# Reshaping a nanobody against a Hyphomicrobiales response regulator

The target is a response regulator from Hyphomicrobiales: MKRILVVEDEPLIAMEVESILEDGGHVVVGVARDADAAFAMAEREKPDAATMDIDLARKTSGLDAAERLYRRLGVRSVFVSSRIDARVIAAAADFEPLGFVSKPPWKTELLAALRKLE

The starting nanobody, numbered sequentially along its chain: QVQLQESGGGLVQAGGSLRLSCAASGSFSSAYVWGWYRQAPGKEREFVATISLRGKTRYADSVKGRFTISRDNAKNTVYLQMNSLKPEDTAVYYCAVLVRLSPDSTERATYWGQGTQVTVSS

The two are predicted to dock like this:
């Protein structure tokens, strides 16, 4: 069981991610819809990891949010993206990513990425 | 291919109630999450409520305590019971659903309805 922050601005996707995590025996400590909310929640709730939608708001990058969580709080992310390509993987490499999963996420992929915390 | 049809909108006086329905038809294996959104003239579309397959619900703060989302899985239908309506609730209401397209696939897709008008007069 791990404590997970969900960072996703699309409510249907956020609820599906929450359902997957809870079915996998994890606790969702919050759902943040932008980078600032994500950082504030992570600082307060001290999650073990985050699920991070790379394409948050058009003016806000999920990669920037994940970098901030990692560098400031030591919180690693599973990245969720509609397109997973070499540029996305390279951009996140310095943040110790737990994995990359397609959006909307598959249960098995998401839970497998989080097992890397062990 | 999935089609969503909203119904139940209309004109109602402040303090009144309406019940919206949205039924899904077409080719899909299961509906995971339903949601309701609304868009007032000149404003961005905003989240209203979601309900998961297991019945977990979330609401926008502006409607909490007044609106109730529910679902009937046998009918592939989601409902929004709207009580204590205010002029500020005037908007086009849209349903949305996240579905699994086939039992053999983990592929999921989100579909949107065409919208139904709700007008609350003072």
């Amino acid at each position: 069981m791990k404590r997970i922050l969900v960072v996703e601005d699309e409510p249907l996707i956020a609820m599906e991610v929450e359902s997957i995590l809870e079915d996998g025996g994890h606790v969702v400590v919050g759902v943040a819809r932008d980078a600032d909310a994500a950082f504030a929640m992570a600082e307060r709730e001290k999650p073990d990891a985050a699920t991070m939608d790379i394409d948050l708001a058009r003016k806000t990058s999920g990669l920037d949010a994940a970098e901030r969580l990692y560098r400031r709080l030591g919180v690693r992310s599973v990245f969720v993206s509609s397109r997973i390509d070499a540029r996305v993987i390279a951009a996140a490499a310095d943040f110790e990513p737990l994995g990359f999963v397609s959006k909307p996420p598959w249960k098995t992929e998401l839970l497998a990425a989080l097992r890397k915390l062990e | 291919q999935v089609q969503l049809q909203e119904s139940g909108g209309g004109l109602v006086q402040a303090g009144g109630s309406l019940r919206l329905s949205c039924a899904a038809s077409g080719s899909f294996s299961s509906a995971y999450v339903w949601g309701w959104y609304r868009q007032a003239p000149g404003k961005e579309r905003e989240f209203v409520a979601t309900i998961s397959l297991r019945g977990k619900t979330r609401y926008a703060d502006s409607v909490k305590g007044r609106f109730t989302i529910s679902r009937d899985n046998a009918k592939n239908t989601v409902y929004l019971q709207m009580n204590s309506l205010k002029p500020e609730d005037t908007a086009v209401y849209y349903c949305a659903v996240l579905v699994r397209l086939s039992p053999d696939s983990t592929e999921r897709a989100t579909y949107w309805g065409q919208g139904t008008q709700v007008t609350v007069s003072s």

All structures and outcomes are computed rather than measured, reflecting how a prediction model judges each variant's interface.

## 1. I51D

In the binder's CDR2, I51 only grazes target M15. Can aspartate take its place?

The change is predicted to be strongly deleterious, and no reliable pose emerges. This position usually faces a nanobody's core, where a buried charge would probably disturb the fold.

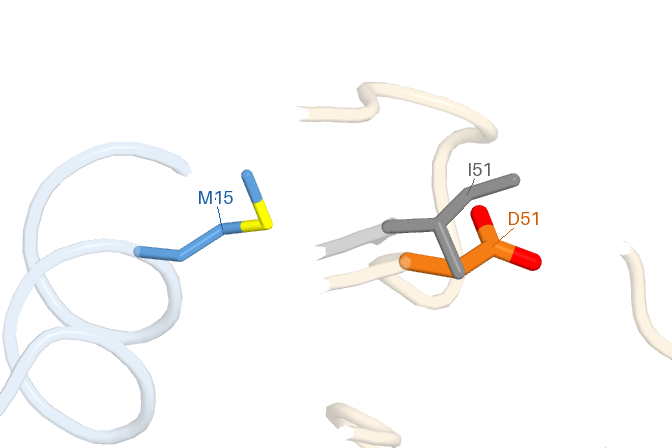
I51D beside target M15, with the old side chain gray, the new one orange and the target blue. Here and below, any dashes link polar atoms that lie close in one sampled model; a bond that most other predictions lack is treated as absent in the text.

## 2. E107G

CDR3 residue E107 makes marginal contact with target W106. What follows from E107G?

The predicted effect is positive, and this variant becomes the parent sequence. G107 remains peripheral, while binder Y32 gains contact with target S19 and binder L98 loses target I13. Extra flexibility, or less negative charge near an acidic surface, may help.

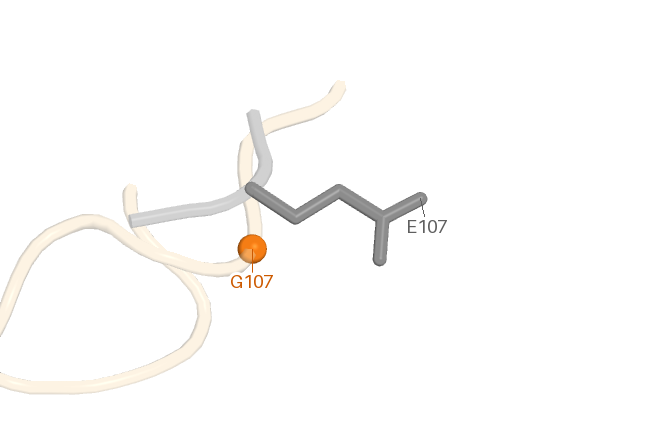
E107G, with no target residue near enough to draw.

## 3. D104G

Binder D104, also in CDR3, has no consistent target contact. How does glycine fare here?

D104G is predicted to be deleterious and is dropped. The glycine finds no partner either, and binder Y32 and T50 lose target S19 and L12, respectively. The local contacts do not explain the result.

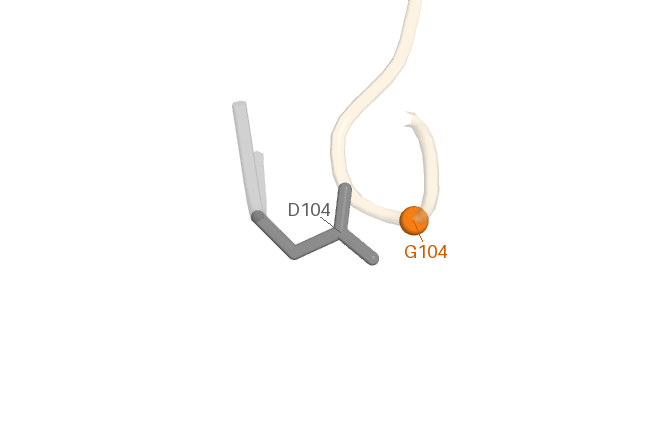
D104G, with the old binder laid onto the new pose and no target residue within drawing range.

## 4. S52G, R54H, K56M

In CDR2, S52 rests on target M15, R54 forms a salt bridge with target D23, and K56 pairs with target E18 and E22. What happens when all three change?

The combination is predicted to be neutral, so the parent sequence stays. G52 and H54 only skim the target, while M56 lies against its M15, E18 and E22. These salt bridges seem dispensable, perhaps because methionine's packing compensates.

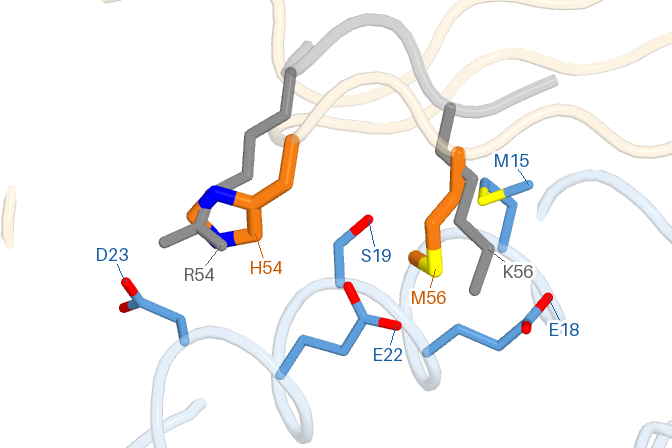
K56M and R54H with target M15, E18, S19, E22 and D23.

## 5. Y32D, G35T, R58Y, R108E

In CDR1, Y32 contacts target E16 and S19, and G35 grazes target L12. CDR2's R58 pairs with target E18 and touches M15 and V31, while CDR3's R108 pairs with target E16 and contacts the P104–W106 loop. How does the interface respond to replacing all four?

The predicted effect is strongly negative, with no dependable pose. Two new acids near target E16 may be repelled, and tyrosine cannot keep the E18 salt bridge, but no single cause is isolated.

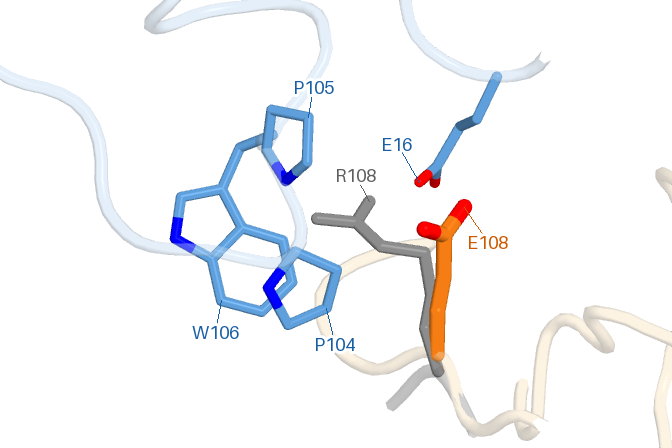
R108E laid onto the parent's pose, with target E16, P104, P105 and W106.

## 6. R108P

Besides its salt bridge to target E16, binder R108 hydrogen bonds to the backbone of target P104 and P105. What does proline do there on its own?

R108P is predicted to be neutral and is not kept. Proline retains only packing against target P104, while binder L98 gains target P104, binder R100 gains target W106, and binder Y32 loses target S19. The new packing may offset the lost polar bonds.

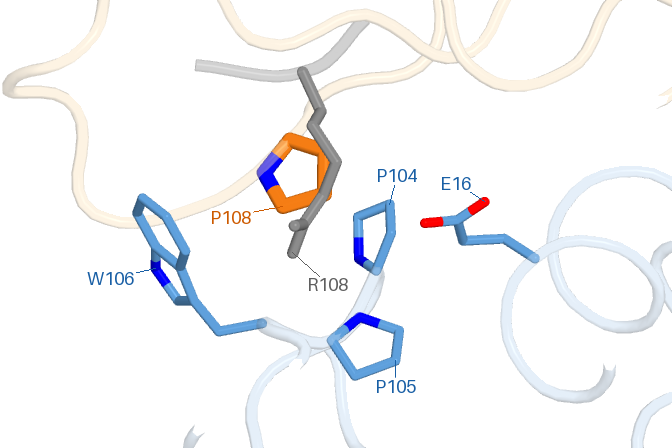
R108P with target E16, P104, P105 and W106.

## 7. W34M, K56W, R58K

CDR1's W34 brushes target L12, while binder K56 and R58 both pair with target E18, and K56 with E22 too. Do methionine, tryptophan and lysine suit these sites?

Together they are predicted to be strongly deleterious, and the binder cannot be placed reliably. A bulky, uncharged tryptophan beside a shortened basic residue may match this acidic patch poorly, though W34M could also contribute.

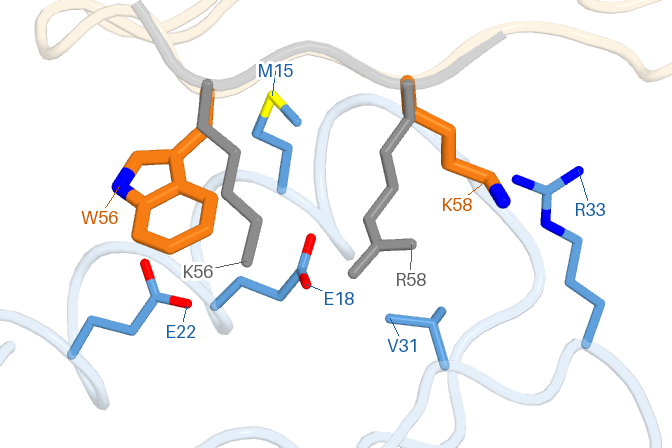
R58K and K56W laid onto the parent's pose, with target M15, E18, E22, V31 and R33.

## 8. V33I, T50S, T57Y

CDR1's V33 sits against target L12, M15 and E16. In CDR2, T50 covers target P11, L12 and M15, and T57 grazes that methionine. What comes of resizing all three?

A large negative effect is predicted, leaving no trustworthy pose. Adding a carbon at 33 and removing one at 50 may spoil a close fit against the target helix, although the new tyrosine could also be responsible.

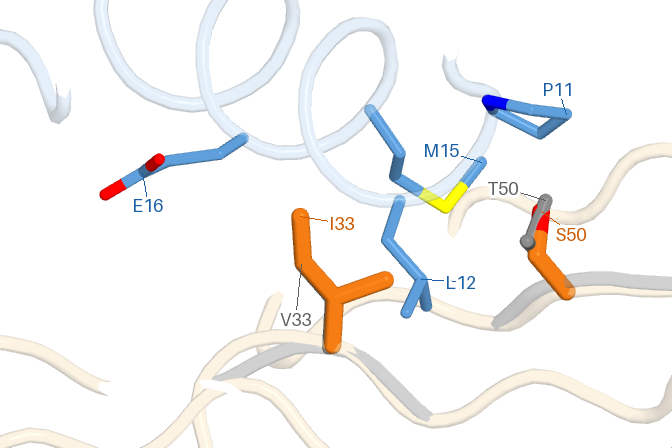
V33I and T50S laid onto the parent's pose, with target P11, L12, M15 and E16.

## 9. R58K, T106F, R108N, T110Y

Binder R58 and R108 pair with target E18 and E16, and CDR3's T106 and T110 lightly touch target W106 and L12, respectively. What if both arginines go and two aromatic rings arrive?

This variant is predicted to be deleterious. Y110 packs against target L12, I13 and P104, but F106 finds no steady partner. K58 keeps only its salt bridge, N108 keeps only target P104, and binder Y37 loses target L12. These losses apparently outweigh the added packing.

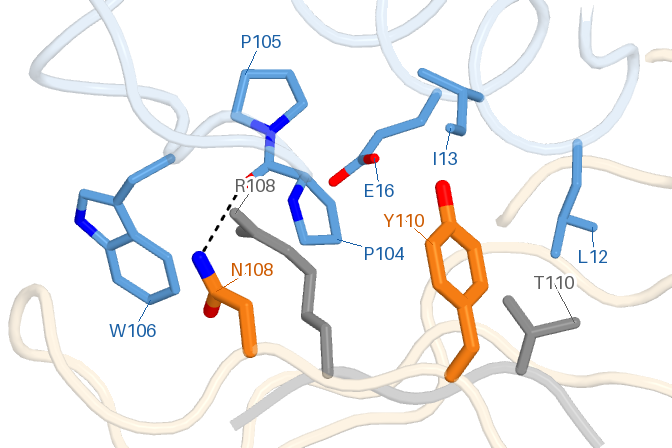
R108N and T110Y with target L12, I13, E16 and P104–W106.

## 10. I51V, A96G, R108K, T110I

Binder I51 grazes target M15, CDR3's A96 and T110 graze target L12, and binder R108 spans target E16 and the P104–W106 loop. How do these four changes add up?

They are predicted to be beneficial, and all enter the parent sequence. I110 packs against target L12 and I13, while K108 preserves the salt bridge and the hydrogen bond to target P105. V51 and G96 remain marginal contacts. Binder L98, R100 and W112 gain target P104, W106 and L12, respectively, though binder Y32 loses target S19 and binder T50 loses target L12. Better coverage of the hydrophobic patch is a plausible reason, but the credit belongs to the group.

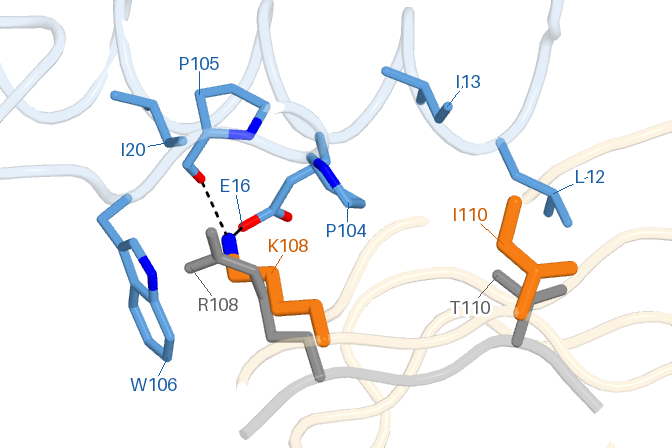
R108K and T110I with target L12, I13, E16, I20 and P104–W106.

## 11. W34Y

Binder W34 has only a glancing contact with target L12. Does a smaller aromatic ring matter?

The predicted effect is neutral, and the parent sequence keeps tryptophan. Y34 is equally peripheral, which may explain the tolerance. Binder T106 gains packing and a backbone hydrogen bond with target W106, without evident benefit.

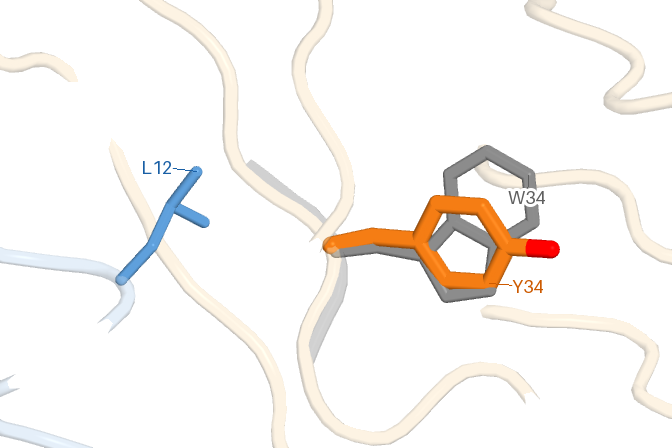
W34Y beside target L12.

## 12. V33I, R54N, R58K

Binder V33 contacts target L12, M15 and E16, binder R54 pairs with target D23, and binder R58 engages target M15 and E18. What do isoleucine, asparagine and lysine bring?

The trio is predicted to be strongly deleterious. I33 keeps the same partners, N54 loses contact, and K58 holds target E18 but gives up M15. Since variant 4 tolerates losing the D23 salt bridge, lost packing at 58 or crowding at 33 seems the likelier cause.

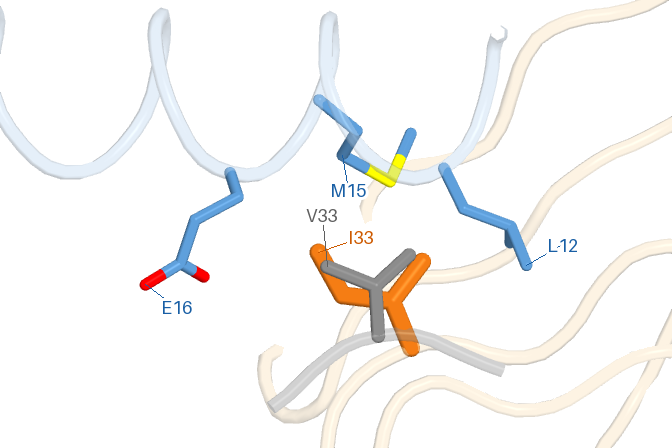
V33I with target L12, M15 and E16.

## 13. Y32H, S52L, R58I

Binder Y32 leans on target E16, and binder S52 and R58 both meet target M15, with R58 also pairing with target E18. Would a histidine and two aliphatic side chains serve?

The predicted effect is strongly negative, and no convincing pose forms. Isoleucine cannot make a salt bridge, and leucine may be too bulky for serine's space.

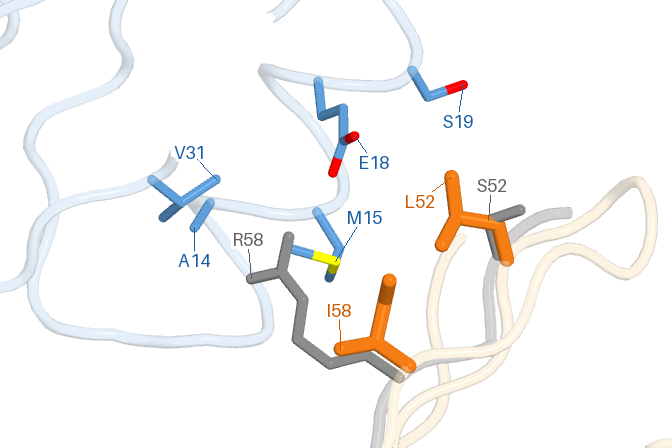
R58I and S52L with target A14, M15, E18, S19 and V31.

## 14. S52G, G96L, L98I, R100T

Binder S52 touches target M15. In CDR3, G96 grazes target L12, L98 contacts target E16 and P104, and R100 lies against target W106. Where does changing these four lead?

The result is predicted to be strongly deleterious. L96 and I98 both pack against target L12, but I98 loses target P104, T100 loses target W106, and G52 only skims the helix. Binder Y32 shifts from target E16 to S19, I20 and D23, and binder V33 loses target L12. Bulk at 96 may displace the binder as its hold on the target loop loosens.

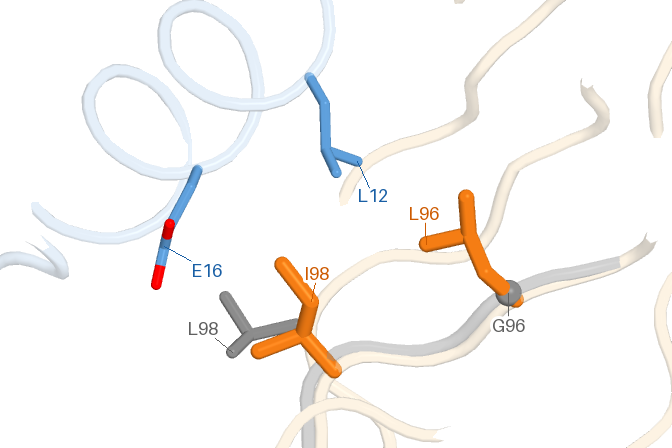
L98I and G96L with target L12 and E16, the old binder laid onto the new pose.

## 15. G35Y, R58V, V97S

G35 in CDR1 and V97 in CDR3 just reach target L12, while binder R58 engages target M15 and E18. How are tyrosine, valine and serine received at 35, 58 and 97?

The predicted effect is negative and large, with no reliable pose to inspect. Valine cannot pair with target E18, and tyrosine may not fit where glycine sits.

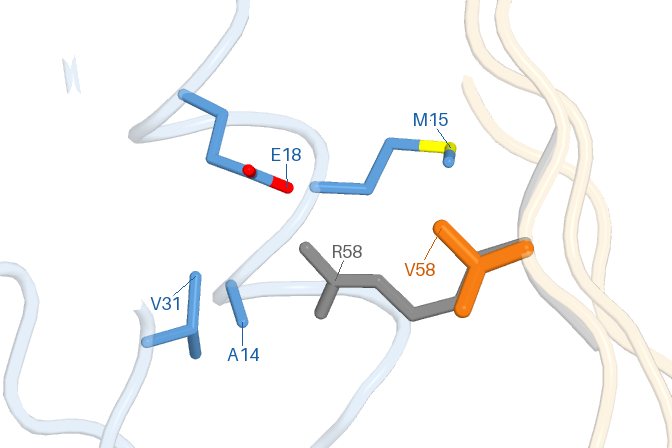
R58V laid onto the parent's pose, with target A14, M15, E18 and V31.

## 16. P103R, D104G, S105M

Binder P103, D104 and S105 lie in CDR3 without lasting target contacts. Does rewriting this stretch make a difference?

It is predicted to be beneficial, and the variant becomes the parent sequence. None of the new residues steadily touches the target, so contacts offer no explanation, though loop shape or charge may matter. D104G alone is unfavorable in an earlier parent sequence, so its companions or the newer background may offset it.

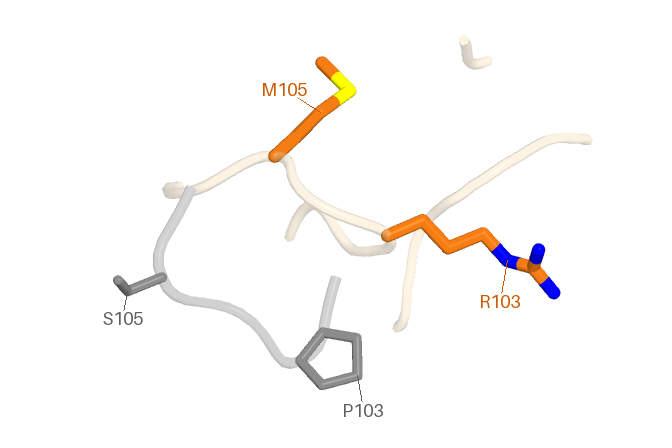
S105M and P103R, with the old binder laid onto the new pose and no target residue close enough to show.

## What this target wants

The best design carries I51V, A96G, P103R, D104G, S105M, E107G, R108K and T110I, with a strongly positive predicted effect relative to the start: QVQLQESGGGLVQAGGSLRLSCAASGSFSSAYVWGWYRQAPGKEREFVATVSLRGKTRYADSVKGRFTISRDNAKNTVYLQMNSLKPEDTAVYYCGVLVRLSRGMTGKAIYWGQGTQVTVSS

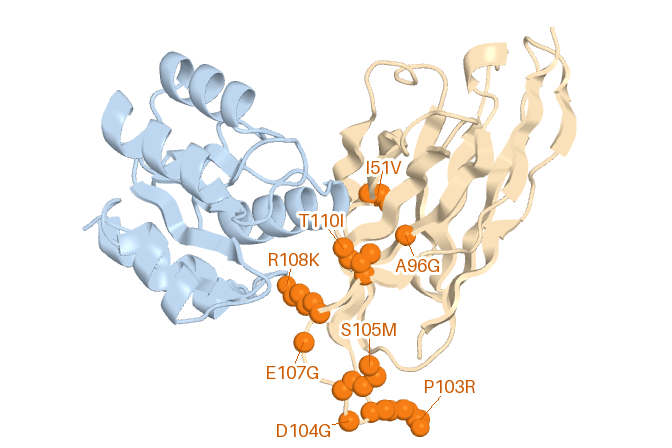
The final complex, with the target pale blue, the binder pale orange and the changed side chains as orange spheres.

The predictions favor close, largely hydrophobic coverage of target P11, L12, I13 and M15, supplied by binder V33, Y37, F47, T50, I110 and W112, with a small residue at 52. Basic binder residues meet the surrounding target acids: R45 pairs with E10, K108 with E16, R58 with E18, and K56 with E18 and E22. Binder L98, R100 and K108 hold the target's P104–W106 loop.

Arginine looks safest at binder position 58, where it combines charge with packing. Every variant replacing it fares worse, although none changes it alone. The salt bridges from binder positions 54, 56 and 108 appear negotiable when other packing takes over. The predictions disfavor aspartate at binder position 51 and, less certainly because the changes come in groups, acids facing target E16 or extra bulk at binder positions 33, 35, 52 and 96.